# Substitutions in a nanobody designed against UPF0102 protein BN1012_Phect1606

The target is UPF0102 protein BN1012_Phect1606, from Pseudomonadota.

Target sequence: MSNKRQAAETRGRRAESLAAWLLRFKGYRIIAARLRTPLGEIDLVAKRGKLIVIVEVKARANVNEAMAAVSVRQQQRLAAAAGWLPSWKPELAECDIRFDVIAMAPGRWPQHIQNAWISN

Starting nanobody, numbered sequentially along the chain: EVQLVESGGGVVQPGRSLRLSCAASGFLISDDIMHWVRQAPGKGLEWIGNIPDPDNINYNPSLKSLVTISRDDSTNTLYLQMNSLRAEDTAIYYCARLYLNRDGYYRLYWGKGTLVTVSS

Co-folded model of the target and the binder:
Amino acid sequence: MSNKRQAAETRGRRAESLAAWLLRFKGYRIIAARLRTPLGEIDLVAKRGKLIVIVEVKARANVNEAMAAVSVRQQQRLAAAAGWLPSWKPELAECDIRFDVIAMAPGRWPQHIQNAWISN
Amino acid sequence: EVQLVESGGGVVQPGRSLRLSCAASGFLISDDIMHWVRQAPGKGLEWIGNIPDPDNINYNPSLKSLVTISRDDSTNTLYLQMNSLRAEDTAIYYCARLYLNRDGYYRLYWGKGTLVTVSS
Repeated sequence: MSNKRQAAETRGRRAESLAAWLLRFKGYRIIAARLRTPLGEIDLVAKRGKLIVIVEVKARANVNEAMAAVSVRQQQRLAAAAGWLPSWKPELAECDIRFDVIAMAPGRWPQHIQNAWISN
Repeated sequence: EVQLVESGGGVVQPGRSLRLSCAASGFLISDDIMHWVRQAPGKGLEWIGNIPDPDNINYNPSLKSLVTISRDDSTNTLYLQMNSLRAEDTAIYYCARLYLNRDGYYRLYWGKGTLVTVSS
């Protein structure tokens, strides 16, 4: 139990580091990692011009599990975080906001899914 | 034309309760995620909470015991009930609309705010 949990946490941290570098390569500036908000933690917040991207990094044994990990409840939590962002940095009040997923699995290239979900 | 008009502010004694309203026009509040945010004099923005749907209301944990968010879809109006008001609750209170624009990005649209002053 603890060794499996520990390995999953290490895999998650490595995935977040790789995701941050992928975003930087694409021209994003990482403005926060593991950002604590009133409704939980955001994996990465990236910025390019007037676009803010709230990124969830999913590292699972396979890509399908990683993609399935984005629930409706998590989408609602991230929407709450979007409304909170100006409280953290006032300049974000007028930015466009996008929700992305970066899915990672061992032995596969990272998959960056932009606009991973569209609000109902 | 989209408008958000907050009302119900004013001077109120410590310990009293106050209900703020946010009348929306030009869109249906049921289609978007509505937020409450406040700004005390000389301070930054403080996110209060949101209401993605009537059964799923999220609050800033530091304010959760003091506030209740609700909405009335038939009048297209968002509400903030505040109880046991203290001087530190003196602020401009804003409603904000998180919506998905035509380009597939989320944006915040801000009301003009209503001032609440808690004073003896």

All structures and binding effects here are model predictions, and experiments could show something different.

## 1. Binder positions 104 and 108

The candidate with Gly104 to Arg and Leu108 to Tyr, both in CDR3, underperforms the starting design in predicted binding. Arg104 keeps the backbone hydrogen bond to target Asn115 and adds packing on Ile118. Tyr108 retains leucine's contacts with target Gly83 and Pro86, reaches Ala93 and Ile97, and hydrogen-bonds to the Ala82 backbone. Binder Asn56, however, loses its hydrogen bond to target Gln76. The added contacts may not repay the cost of accommodating larger side chains.

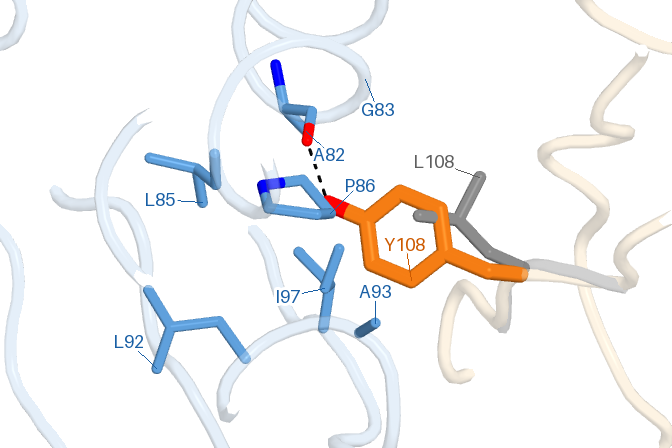
Leu108 to Tyr near target Ala82, Gly83, Pro86, Ala93 and Ile97, with the old side chain gray, the new one orange and target residues blue. Each close-up shows one of several predicted models, with close polar atoms joined by dashes; the description keeps to bonds found in a majority of the models.

## 2. Binder positions 53 and 54

The model suggests that Asp53 to Ser and Pro54 to Asp, in CDR2, leave affinity about where it was. Ser53 gives up a marginal contact with target Gln76. Asp54 hydrogen-bonds to that glutamine and binder Pro52 packs against it, but binder Asn56 loses its own bond there. One polar partner apparently replaces another, and the starting design is retained.

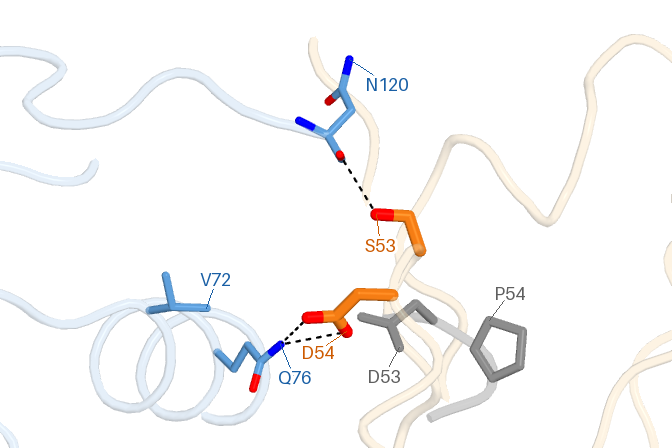
Asp53 to Ser and Pro54 to Asp near target Val72, Gln76 and Asn120, with the old binder overlaid on the new pose.

## 3. Binder positions 98 and 105

The computed outcome of Leu98 to His and Tyr105 to Lys, in CDR3, is a large loss of binding. Leu98 originally rests on target Ala79 and Ala82, and Tyr105 on target Leu51, Asp96 and Arg98. The candidate cannot be placed reliably. Polar histidine may suit the alanine surface poorly, although its effect cannot be separated from that of the lysine.

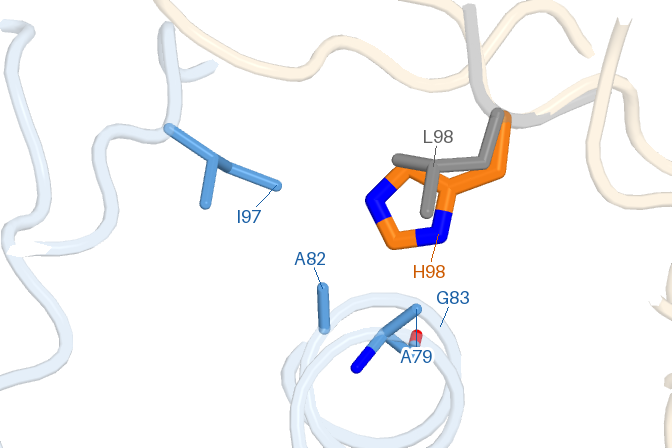
Leu98 to His, overlaid on the earlier pose, near target Ala79, Ala82, Gly83 and Ile97.

## 4. Binder positions 35 and 107

Engineered into the starting design, His35 to Tyr in CDR1 and Arg107 to Lys in CDR3 roughly preserve predicted binding. Tyr35 keeps the packing on target Ala80 and Gly83 and adds a hydrogen bond to the Ala79 backbone. Lys107 maintains the salt bridge to target Asp96 without arginine's packing. Binder Leu45 and Leu98 stop packing against target Ser87 and Ala82, respectively. Gains and losses seem to cancel, and neither substitution is kept.

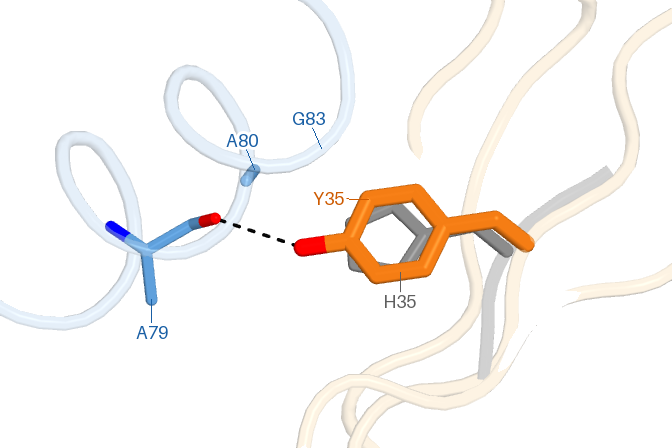
His35 to Tyr beside target Ala79, Ala80 and Gly83.

## 5. Binder positions 59 and 107

With Tyr59 to Thr in CDR2 and Arg107 to Asn in CDR3, modelled binding falls far short of the starting design's. No dependable pose emerges. Tyr59 only grazes target Leu39, whereas Arg107 forms a salt bridge with target Asp96 that a short, neutral asparagine cannot reproduce. The missing charge is therefore the likelier cause, though it is not tested alone.

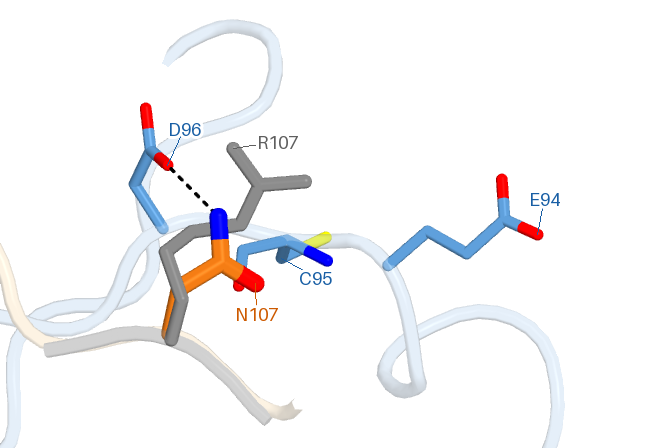
Arg107 to Asn beside target Glu94, Cys95 and Asp96.

## 6. Binder positions 52 and 105

According to the model, Pro52 to Phe in CDR2 and Tyr105 to Leu in CDR3 leave affinity higher than before. Where proline hardly reaches target Gln76, Phe52 lies against both Gln76 and Ala79 on the target helix. Leu105 covers the same target residues as tyrosine: Leu51, Asp96 and Arg98. Wider coverage of the helix plausibly helps, but either substitution could contribute. This candidate becomes the best design so far.

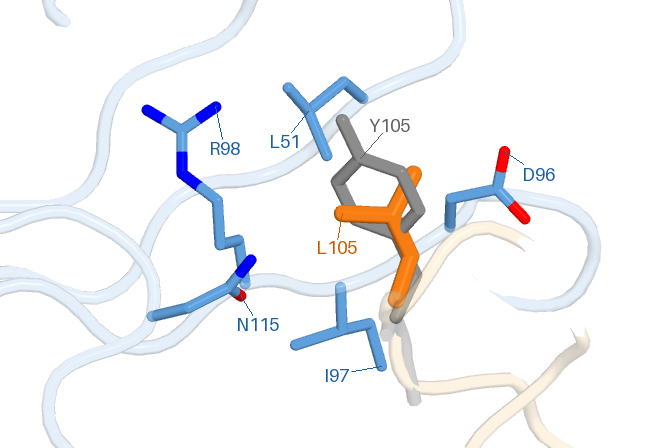
Tyr105 to Leu among target Leu51, Asp96, Ile97, Arg98 and Asn115.

## 7. Binder positions 106 and 107

The predicted result of Tyr106 to Trp and Arg107 to Tyr, in CDR3, is a severe loss of binding. In the best design so far, Tyr106 pairs backbone to backbone with target Ile97 and packs against Ile97 and Phe99, while Arg107 forms salt bridges with target Glu94 and Asp96. The candidate's placement is uncertain. Tyrosine cannot supply those salt bridges, and the larger tryptophan may also disturb pairing with the target strand.

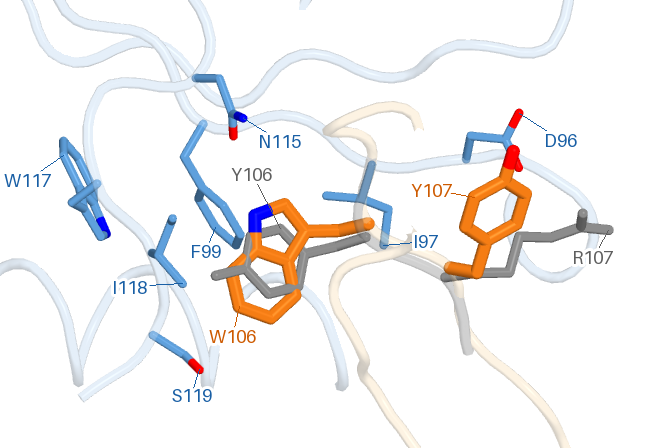
Tyr106 to Trp and Arg107 to Tyr near target Asp96, Ile97, Phe99 and Ser119.

## 8. Binder positions 98 and 107

Introduced into CDR3, Leu98 to Ile and Arg107 to Leu are expected to loosen binding greatly. The nanobody adopts a different pose, in which Ile98 meets target Phe25 instead of Ala79 and Ala82. Leu107 makes no lasting contact in place of the salt bridges to target Glu94 and Asp96. Lost charge pairing, perhaps together with isoleucine's branching near the backbone, may destabilize the original arrangement.

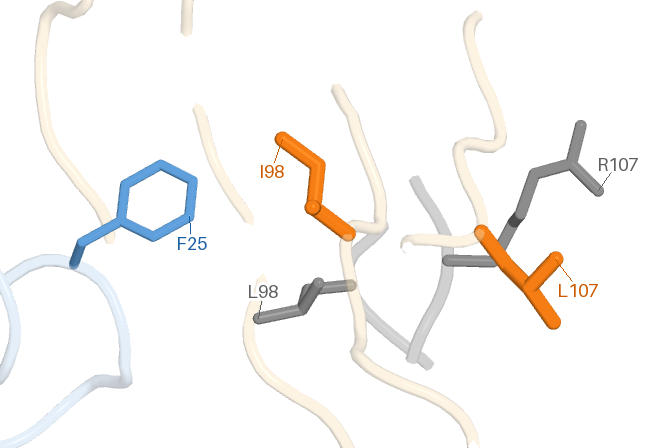
Leu98 to Ile and Arg107 to Leu with target Phe25, the old binder overlaid on the new pose.

## 9. Binder positions 104 and 105

The candidate carrying Gly104 to Tyr and Leu105 to Val, in CDR3, trails the best design so far in computed binding. Tyr104 gains packing on target Ile118 but loses glycine's backbone hydrogen bond to Asn115. The shorter Val105 still touches target Asp96 and Arg98 but no longer reaches Leu51. Either loss could weaken the loop's hold.

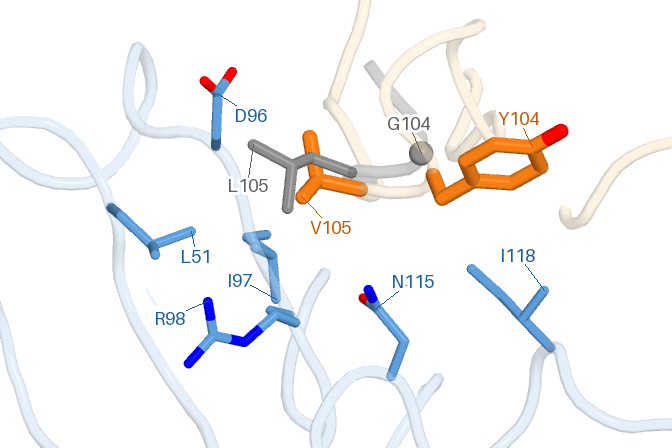
Gly104 to Tyr and Leu105 to Val near target Leu51, Asp96, Arg98, Asn115 and Ile118.

## 10. Binder positions 56 and 104

The model indicates that Asn56 to Leu in CDR2 and Gly104 to Val in CDR3 leave affinity lower than before. Leu56 still lies against target Gln76 but cannot make asparagine's hydrogen bond. Val104 keeps the backbone bond to target Asn115 and adds contact with Ile118. The cost may come from the lost polar interaction or from restricting a loop that benefits from glycine's flexibility.

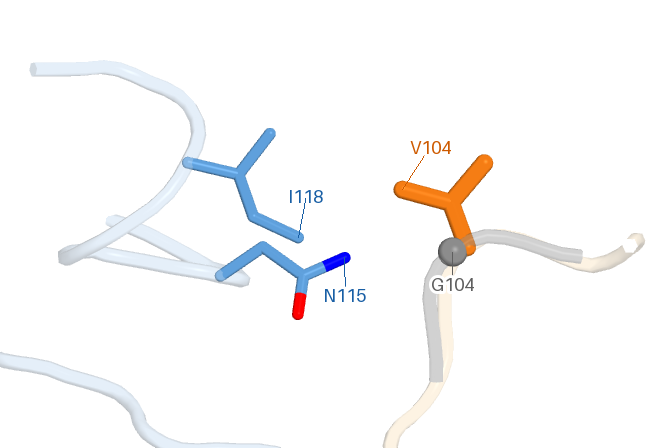
Gly104 to Val beside target Asn115 and Ile118.

## 11. Binder positions 106 and 107

The modelled outcome of Tyr106 to Phe and Arg107 to Tyr, in CDR3, is a steep drop in binding. No trustworthy pose is found. Phenylalanine retains the ring that sits on target Ile97 and Phe99, so suspicion falls on removing arginine's charge beside target Glu94 and Asp96. A role for the missing hydroxyl at binder position 106 is not excluded.

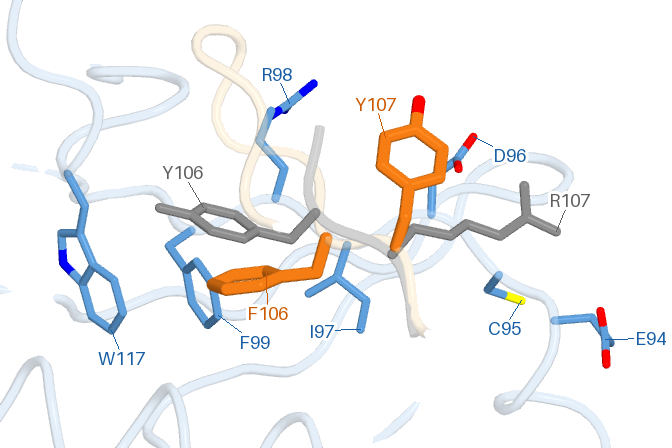
Tyr106 to Phe and Arg107 to Tyr, overlaid on the earlier pose, near target Glu94, Asp96, Ile97 and Phe99.

## 12. Binder positions 105 and 107

Built into CDR3, Leu105 to Trp and Arg107 to Lys sharply weaken predicted binding. Trp105 keeps leucine's contacts with target Leu51, Asp96 and Arg98. Lys107 retains the salt bridge to target Asp96 and the hydrogen bond to the Glu94 backbone, but loses the Glu94 salt bridge and the packing on Asp96. These modest differences do not readily explain so large a decline, particularly as lysine is tolerated in candidate 4.

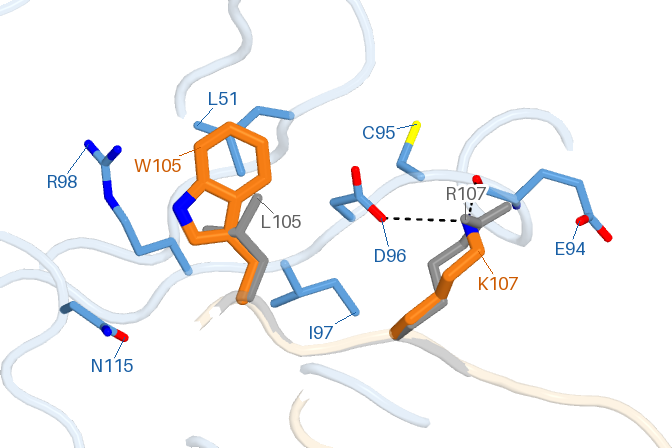
Leu105 to Trp and Arg107 to Lys near target Leu51, Glu94, Asp96 and Arg98.

## 13. Binder positions 33 and 98

The candidate with Ile33 to Leu in CDR1 and Leu98 to Phe in CDR3 outperforms the best design so far in predicted binding. Leu33 turns a glancing contact with target Ala79 into packing on Ala79 and Ala80. Phe98 keeps target Ala79 and Ala82 and extends to Phe99, although binder Leu45 stops packing against target Ser87. Together the substitutions appear to cover the nonpolar surface of helix and strand more fully, and both are carried forward.

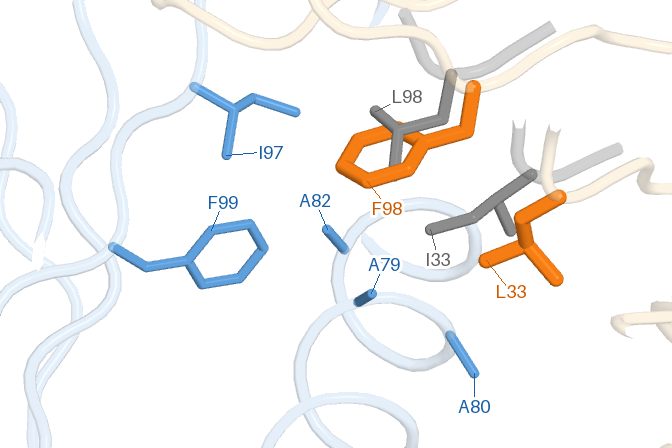
Ile33 to Leu and Leu98 to Phe near target Ala79, Ala80, Ala82, Ile97 and Phe99.

## 14. Binder positions 53 and 54

The model suggests that Asp53 to Ser and Pro54 to Asn, in CDR2, raise affinity. Neither old residue has a stable contact, and Ser53 and Asn54 only brush target Asn120 and Gln76, respectively. Elsewhere, binder Tyr106 gains a hydrogen bond to the target Ser119 backbone, while binder Leu33 loses target Ala80 and binder Asn56 loses its bond to target Gln76.

The contacts offer no clear explanation, so the benefit may be indirect, through loop shape or reduced negative charge. Candidate 2 also contains Ser53, but differs at position 54 and in its background. The present candidate becomes the best design so far.

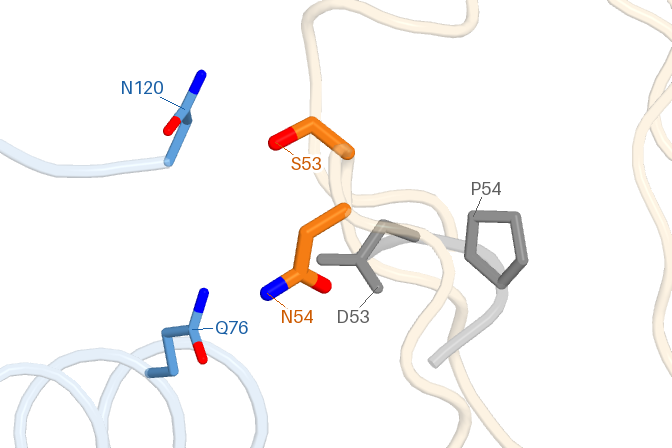
Asp53 to Ser and Pro54 to Asn near target Gln76 and Asn120.

## 15. Binder positions 52 and 98

The expected outcome of Phe52 to Ser in CDR2 and Phe98 to Trp in CDR3 is a major loss of binding. The model cannot settle on a pose. Serine removes the ring that rests on target Gln76, and tryptophan may be too bulky for the space that phenylalanine occupies beside target Ala79, Ala82 and Phe99.

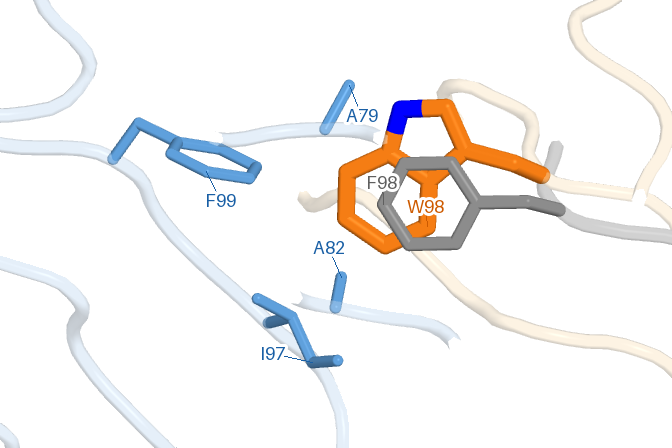
Phe98 to Trp among target Ala79, Ala82, Ile97 and Phe99.

## 16. Binder positions 54 and 56

Placed in CDR2 of the best design so far, Asn54 to His and Asn56 to Ala loosen computed binding. Both asparagines lightly touch target Gln76, and neither replacement keeps a persistent contact. Small amides may suit this polar edge, although such faint contacts give only a weak explanation.

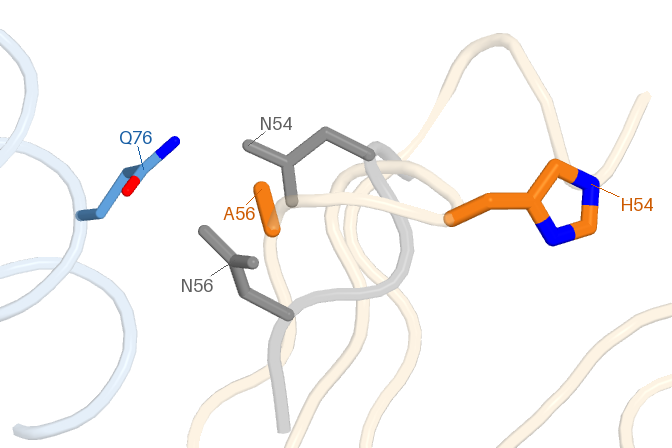
Asn54 to His and Asn56 to Ala near target Gln76.

## 17. Binder positions 53 and 106

With Ser53 to Leu in CDR2 and Tyr106 to Pro in CDR3, predicted binding falls far below that of the best design so far. The complex has no reliable arrangement. Ser53 merely skims target Asn120, whereas Tyr106 packs against target Ile97, Phe99 and Ser119 and hydrogen-bonds to the Ile97 and Ser119 backbones. Proline lacks both the aromatic ring and a backbone amide hydrogen, making disrupted strand pairing a plausible cause.

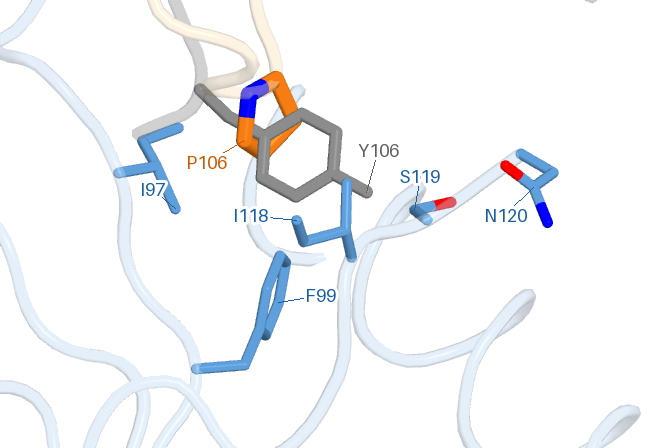
Tyr106 to Pro near target Ile97, Phe99, Ile118, Ser119 and Asn120.

## 18. Binder positions 98 and 106

In the model, Phe98 to Asp and Tyr106 to Ile, in CDR3, leave affinity much lower than before. The candidate cannot be positioned with confidence. Both original rings lie against target Phe99. Aspartate would bring a charge onto the nonpolar patch at target Ala79 and Ala82, and isoleucine lacks the hydroxyl for bonding to target Ser119, so both may contribute.

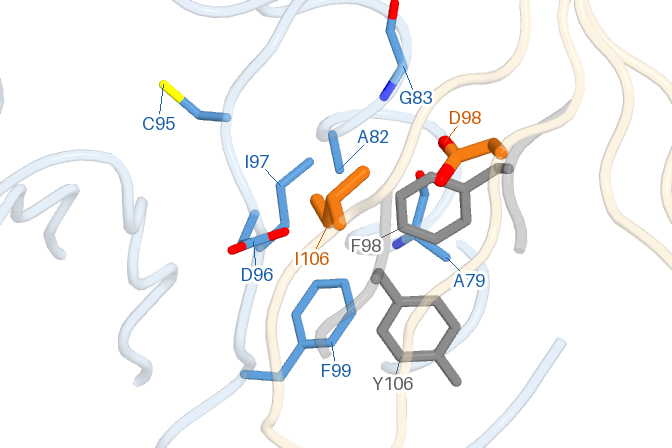
Phe98 to Asp and Tyr106 to Ile, overlaid on the earlier pose, near target Ala79, Ala82, Ile97 and Phe99.

## 19. Binder positions 33 and 52

The predicted outcome of Leu33 to Thr in CDR1 and Phe52 to Leu in CDR2 is a large loss of binding. Thr33 no longer holds onto target Ala79, and Leu52 keeps only a trace of the ring's contact with target Gln76. Both side chains are smaller, which suggests that the binder needs their original reach to cover the target helix.

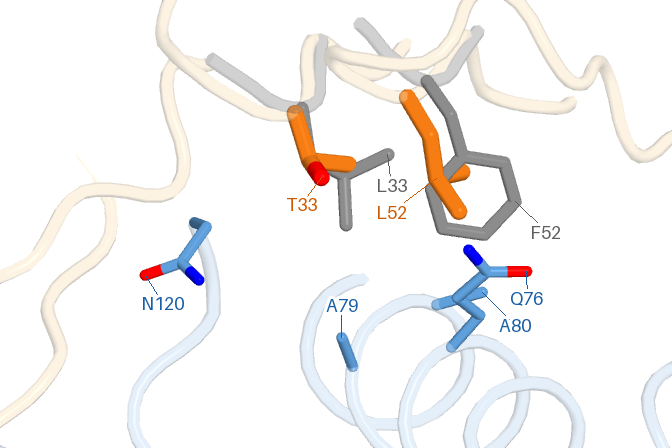
Leu33 to Thr and Phe52 to Leu near target Gln76, Ala79, Ala80 and Asn120.

## The final design and what the target favors

Candidate 14 is the best overall, with a confidently modelled interface and far better predicted binding than the starting design. It carries Ile33 to Leu, Pro52 to Phe, Asp53 to Ser, Pro54 to Asn, Leu98 to Phe and Tyr105 to Leu.

Final sequence: EVQLVESGGGVVQPGRSLRLSCAASGFLISDDLMHWVRQAPGKGLEWIGNIFSNDNINYNPSLKSLVTISRDDSTNTLYLQMNSLRAEDTAIYYCARFYLNRDGLYRLYWGKGTLVTVSS

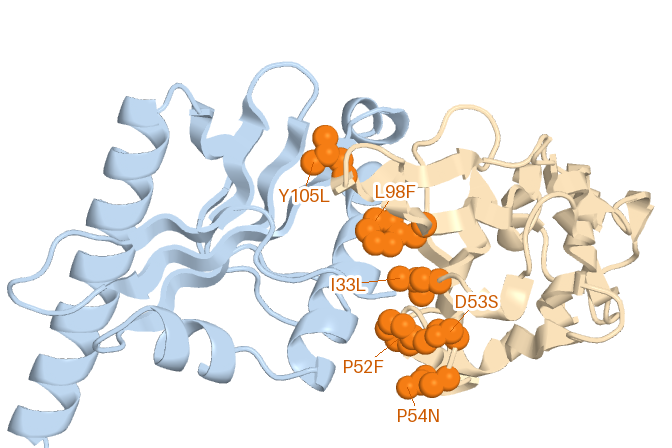
The whole final complex, with the target pale blue, the binder pale orange and the side chains that differ from the start as orange spheres.

The predictions favor a CDR3 that pairs with the target strand around Ile97. Binder Tyr106 supplies backbone pairing and aromatic packing, Leu105 reaches target Leu51, and positively charged Arg107 engages target Glu94 and Asp96. Every candidate that replaces binder Gly104 fares worse, despite added contact with target Ile118.

Along the target helix from Gln76 to Ala82, the model prefers substantial nonpolar side chains: binder Leu33, Phe52 and Phe98, the last also reaching target Phe99. Small, neutral, polar residues suit binder positions 53, 54 and 56. Unchanged binder residues complete the interface, with His35 on target Ala80 and Gly83, Trp47 and Asn58 on target Leu39, and Leu45, Leu108 and Trp110 around target Pro86.

Because the substitutions come in pairs, preferences at single positions remain inferences. Within that limit, the predictions argue against removing the binder's positive charge at 107, replacing Tyr106 or Gly104, shrinking residues 33 and 52, or placing a polar, charged or oversized side chain at 98.